The surface covered by the binder, on a stress-response A/B barrel domain-containing protein from Haliea, was made of helices and loops that displayed aromatic side chains alongside arginines and acidic residues. The binder was a miniprotein of 73 residues.

Target sequence: MSICETLQIHLKPGADAAQADAAIRSQLAGTTGLQSWHVGLNLEGCWGAGQLTVDLLREADSADRPIDFSGVPGFERTDGVQYQTIEQGLREPDIQGGIWRTLMLQIRDGAAAEEVAKFEQETLGMPRYMRGIRNWRLGRVTSPGTHWTHVWQQEYTTINDLMGEYLLHPYHWGWVDRRFDPEFPEVWVVDTGLCHAFCPLESTIVGRD

Starting binder sequence: MKILKKEPTIAKRGRKLYEILLIEVDVDLTEEQYEKLKKLAEESGNLYVFPTDEPGKYTIIQFNPIDLSKLEN

All structures and binding effects described here were predicted by computation, and none was measured.

The starting binder laid its strands across the target's Y129, P170, Y171, W173 and W175. An acidic binder loop met the target's R91 and R128, while the binder's K12 paired with the target's D181 and E183. Each trial was made on the best design so far, called the reference, and compared with it.

Trial 1 changed I to L at position 20, and the variant was predicted to bind more tightly. On the binder's second strand, isoleucine had rested against the target's W175, whereas leucine reached W173 as well. Moving the branch farther from the backbone probably suited these tryptophans, enough to outweigh the loss of a hydrogen bond from binder T9 to the target's G174 backbone and a salt bridge from binder R13 to target D177. This design became the reference.

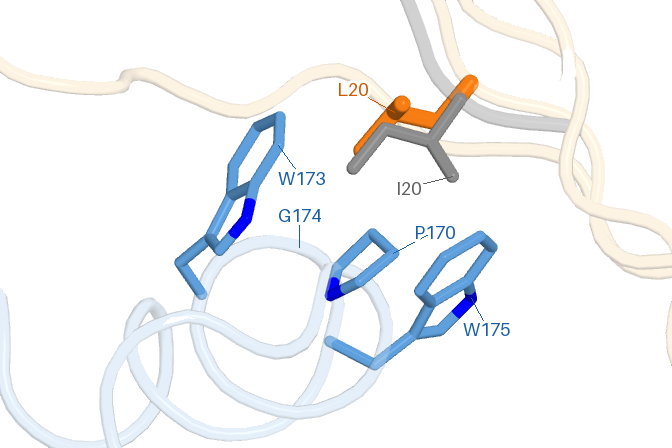
I to L at position 20, with the old side chain in gray, the new one in orange and the target's P170, W173, G174 and W175 in blue. Each close-up shows one of several predicted models, with close polar atoms joined by dashes; the discussion ignores those that don't recur across predictions.

Trial 2, L to V at position 20, weakened predicted binding. Valine kept the contact with target W175 but not with W173, which also lost touch with the binder's A11. Like isoleucine, valine branches next to the backbone, so leucine's shape and reach seemed to matter more than hydrophobicity alone. L20 stayed.

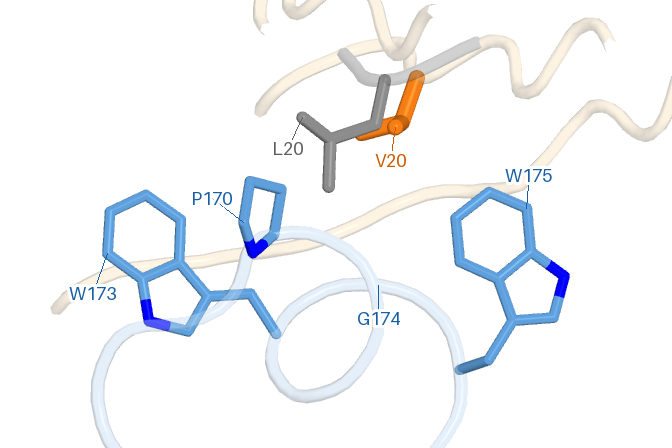
L to V at position 20, beside the target's W173 and W175.

In trial 3, E to D at position 54 left predicted binding about the same. The shorter acid in this loop gave up its salt bridge and only grazed the target's R128. The binder's neighbouring D53 also let go of R128 but paired with target R131, which may have compensated. The reference was unchanged.

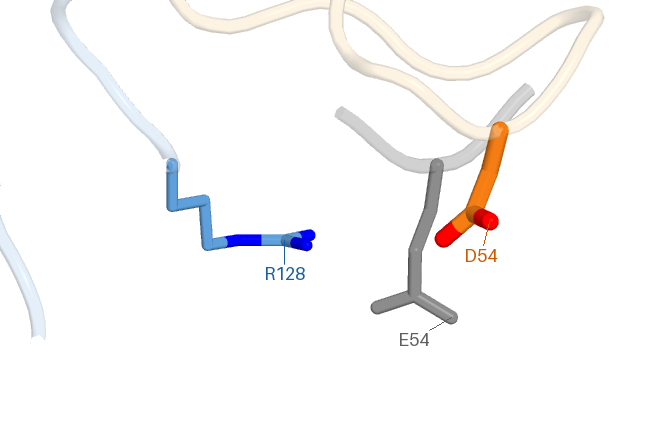
E to D at position 54, next to the target's R128.

Trial 4 introduced L to D at position 22, and the design was expected to bind more weakly. From the second strand, leucine had nestled among the target's Y129, Y171 and W175. Aspartate gained a hydrogen bond to Y129 but lost Y171, and that bond probably could not repay the cost of drawing a charge out of water and into aromatic surroundings. Leucine was retained.

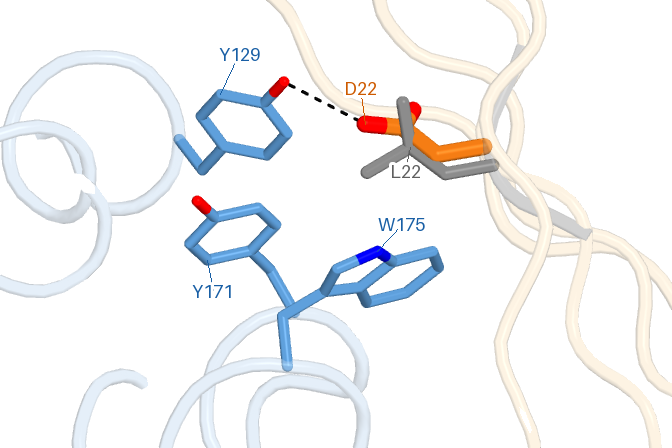
L to D at position 22, among the target's Y129, Y171 and W175.

Trial 5 combined T to V at position 9, E to D at position 24 and T to A at position 59, and the result was predicted to bind more tightly. On the first strand, V9 stayed against target W175 and traded threonine's hydrogen bond to R178 for packing against that arginine. D24, on the second strand, preserved glutamate's contacts with target R128 and Y129, and A59, on the fourth, still touched Y129.

Elsewhere, binder Y48 met target H169, and binder F50 and T52 settled against Y129, although F50 left target P170. This trial alone could not assign credit to any one replacement, and all three entered the new reference.

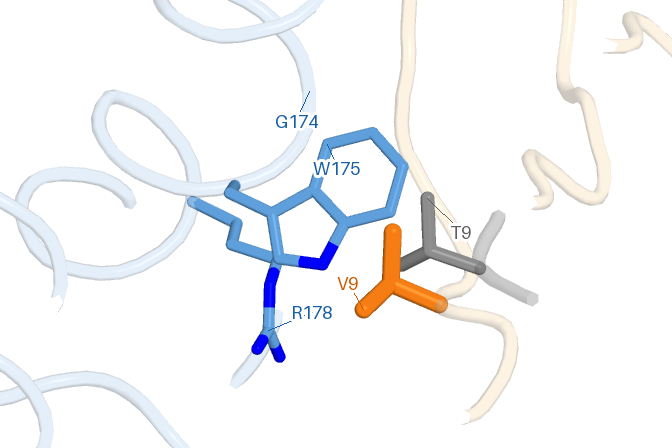
T to V at position 9, with the target's G174, W175 and R178.

With I to E at position 10, the design in trial 6 was predicted to bind far more weakly. This first-strand isoleucine had only brushed the target's R178 and F184, so its contacts did not explain so large a loss. The variant could not be placed reliably on the target, leaving repulsion from nearby target acids such as E183 as no more than a possibility. The replacement was dropped.

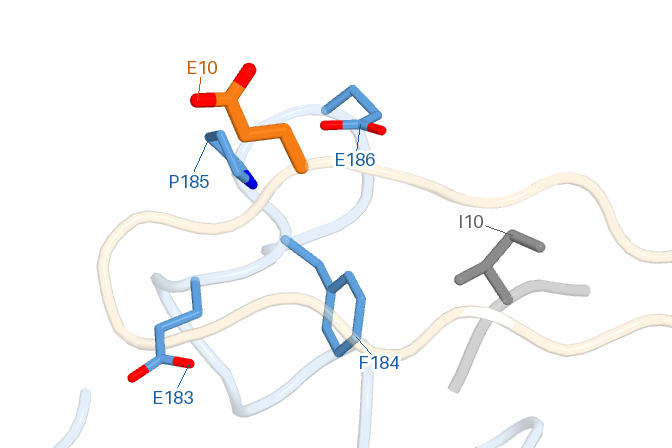
I to E at position 10, with the variant laid onto the reference's pose near the target's E183, F184, P185 and E186.

Trial 7 made the replacement K to V at position 12, and modelled binding was weaker. The first-strand lysine had formed salt bridges with the target's D181 and E183 while leaning on F184. Valine preserved only the F184 contact, suggesting that the positive charge was valuable here. K12 remained.

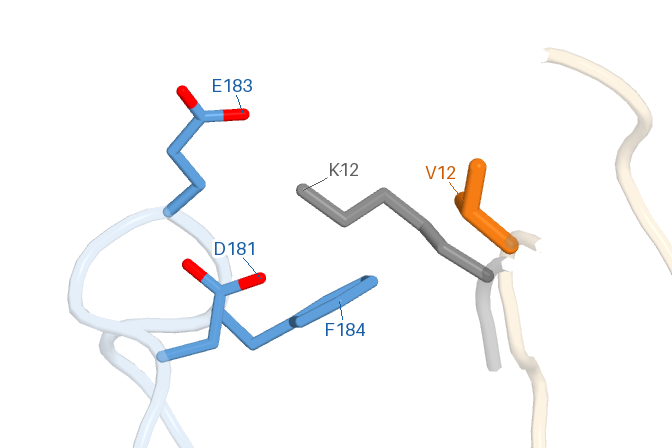
K to V at position 12, facing the target's D181, E183 and F184.

Trial 8, L to M at position 17, made little difference to predicted binding. Methionine on the second strand lay against the target's F184, which leucine had scarcely reached. The fuller contact brought no clear benefit, perhaps because holding a flexible side chain still has a cost, and the reference kept leucine.

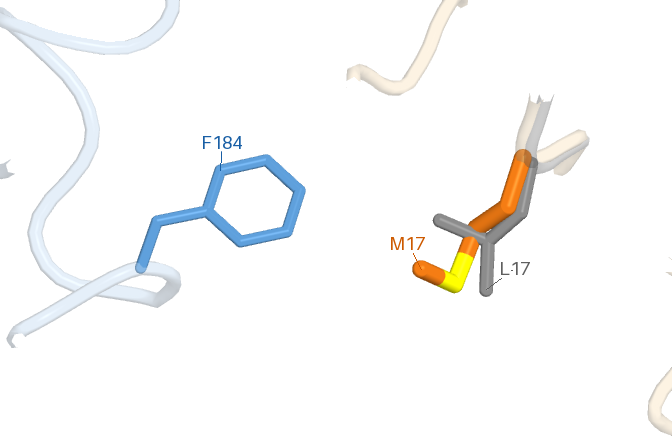
L to M at position 17, near the target's F184.

In trial 9, A to W at position 59 gave a design predicted to bind more weakly. Alanine had sat against the target's Y129, but tryptophan found no lasting contact with the target. Binder Y48 also lost target H169 and P170, and binder F50 lost Y129. The large ring probably disturbed the packing around it, and A59 was kept.

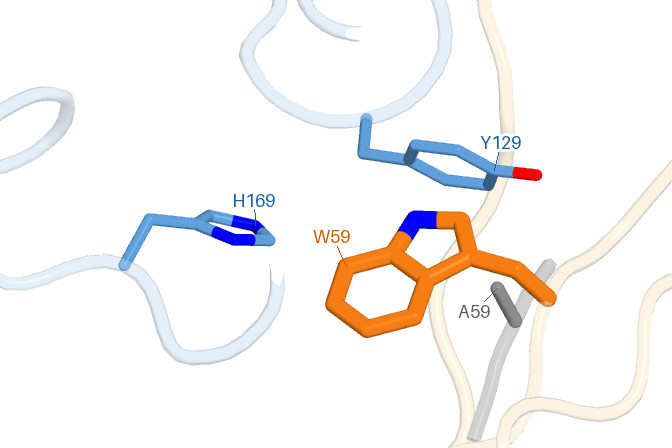
A to W at position 59, with the target's Y129 and H169.

Trial 10 changed L to V at position 22, which weakened computed binding. Valine still touched the target's Y129 and W175 but fell short of Y171, as aspartate had. Because even an uncharged replacement fared worse, the position appeared to need leucine's length as well as its nonpolar character. The reference stood.

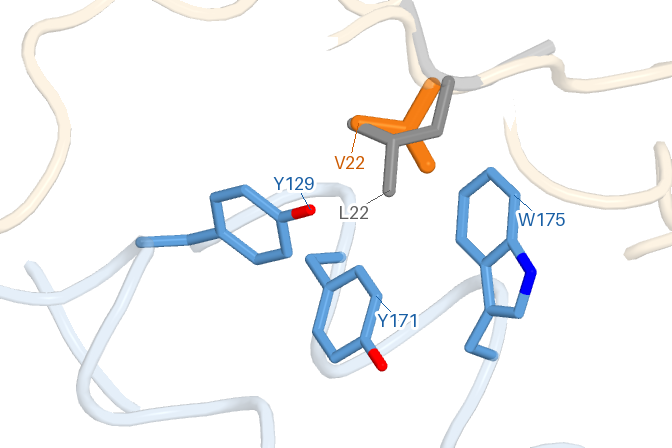
L to V at position 22, amid the target's Y129, Y171 and W175.

The variant in trial 11, K to Y at position 12, was predicted to bind more weakly. Tyrosine lay against the target's F184 without replacing the salt bridges to D181 and E183. An aromatic ring had now fallen short just as a small aliphatic group had, strengthening the case for charge pairing. Lysine again stayed.

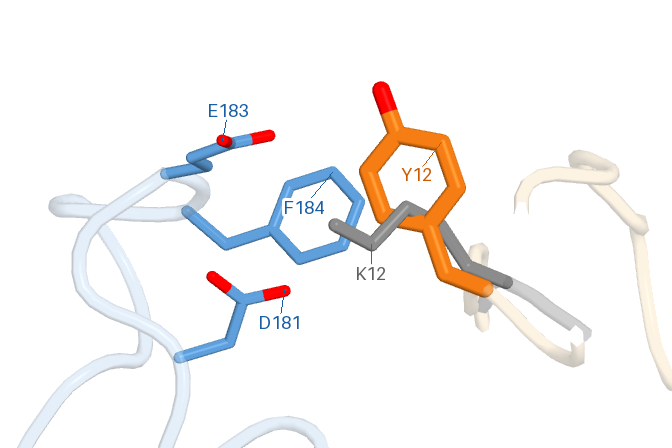
K to Y at position 12, beside the target's D181, E183 and F184.

Trial 12 tested F to I at position 50, and predicted binding was weaker. On the third strand, isoleucine touched the target's Y129 and H169, as phenylalanine had. However, binder Y48 lost H169 and binder F63 lost target P170 and W173, while binder L17 gained target F184. The flat ring may have helped to seat the binder's other aromatic residues, and it was retained.

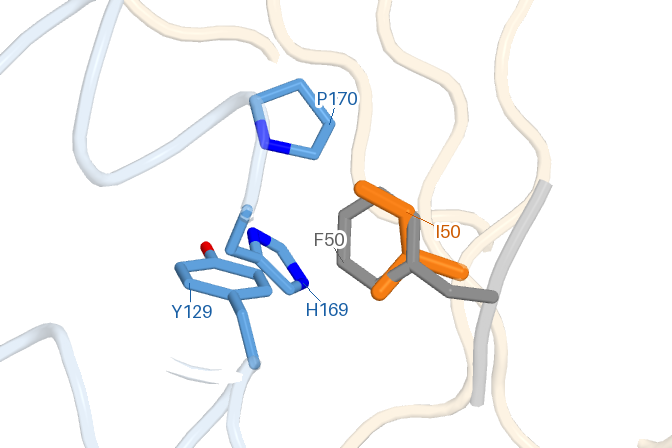
F to I at position 50, with the target's Y129, H169 and P170.

In trial 13, D to E at position 24 produced a design predicted to bind more tightly. Both acids formed a salt bridge with the target's R128, and both hydrogen-bonded to and rested against Y129. The longer glutamate may have done so with better geometry, and binder E54 also gained packing against R128. This reversal suggested that the gain in trial 5 had come from position 9, position 59 or both. The variant became the reference.

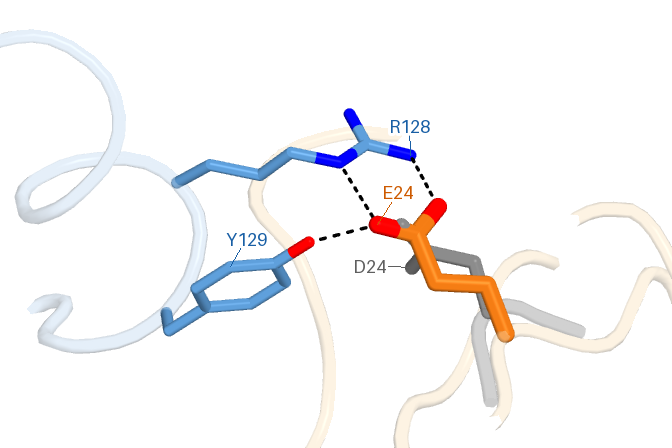
D to E at position 24, facing the target's R128 and Y129.

Trial 14, R to H at position 13, was predicted to bind about as tightly as the reference. Either side chain on the first strand lay against the target's W173. Arginine's salt bridge to target D177 had already gone in trial 1, which may explain why its charge seemed dispensable. The replacement was not carried forward.

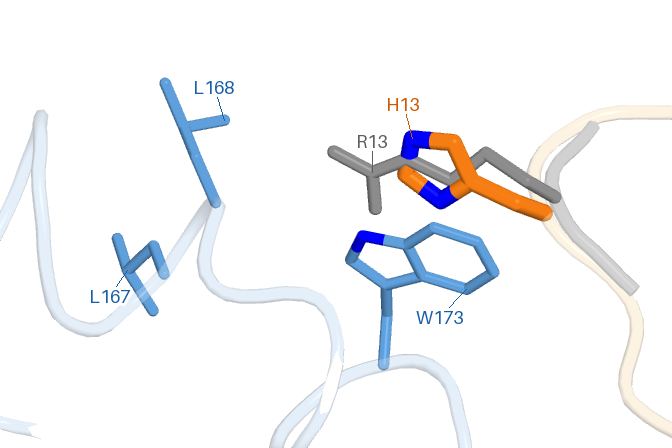
R to H at position 13, near the target's L167, L168 and W173.

Trial 15 changed V to E at position 9, and the design was expected to bind far more weakly. Glutamate maintained the packing against target W175 and R178 and even added a salt bridge to R178, while binder Y48 lost target H169. These contacts did not account for the size of the drop. Threonine and valine both favor strands and carry no charge, so glutamate may have unsettled the strand or been costly to bury. V9 stayed.

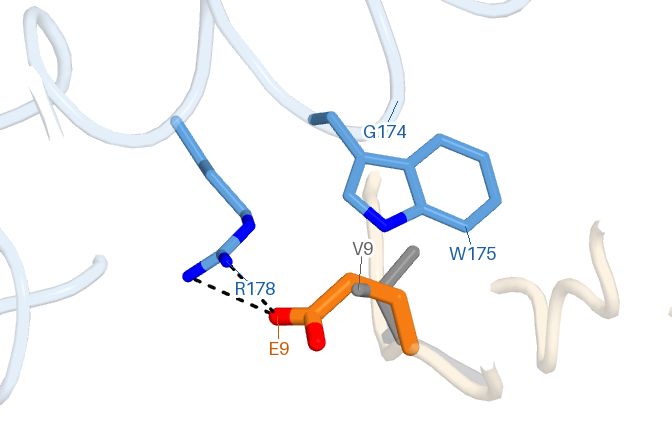
V to E at position 9, beside the target's G174, W175 and R178.

The best design overall was the one from trial 13. It carried T to V at position 9, I to L at position 20 and T to A at position 59. It was predicted to bind far more tightly than the starting binder, and its interface was modelled with confidence.

Final binder sequence: MKILKKEPVIAKRGRKLYELLLIEVDVDLTEEQYEKLKKLAEESGNLYVFPTDEPGKYAIIQFNPIDLSKLEN

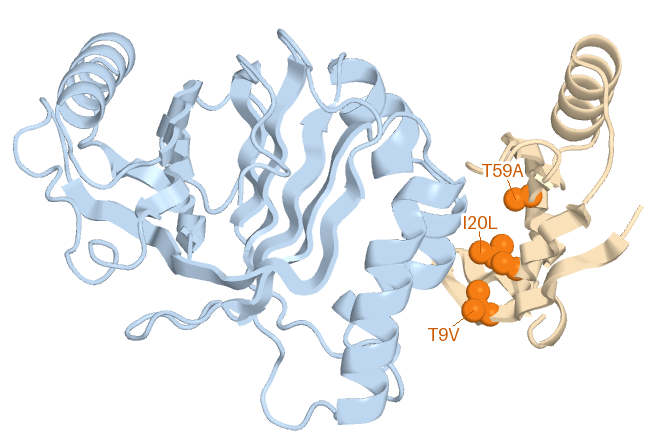
The whole final complex, with the target in pale blue, the binder in pale orange and the side chains that differ from the start as orange spheres.

Against this target, the predictions favored a nonpolar strand face shaped to its aromatic surface. Leucine did best at binder position 20, spanning target W173 and W175, and at position 22, reaching Y129, Y171 and W175. Phenylalanine was preferred to isoleucine at position 50, and valine at 9 with a small alanine at 59 was favored as a pair. The binder's Y48, I61 and F63 covered the area around target P170, though they were never varied.

Around that face, the predictions favored matched charges: lysine at binder position 12 for target D181 and E183, and glutamate at 24 for R128 and Y129, with the binder's acidic D53 and E54 also meeting R128. They argued against acids at binder positions 9, 10 and 22, shorter side chains at 20, 22 and 24, tryptophan's bulk at 59, and loss of the positive charge at 12. Where an acid replaced a nonpolar residue, even a new hydrogen bond or salt bridge did not preserve predicted binding.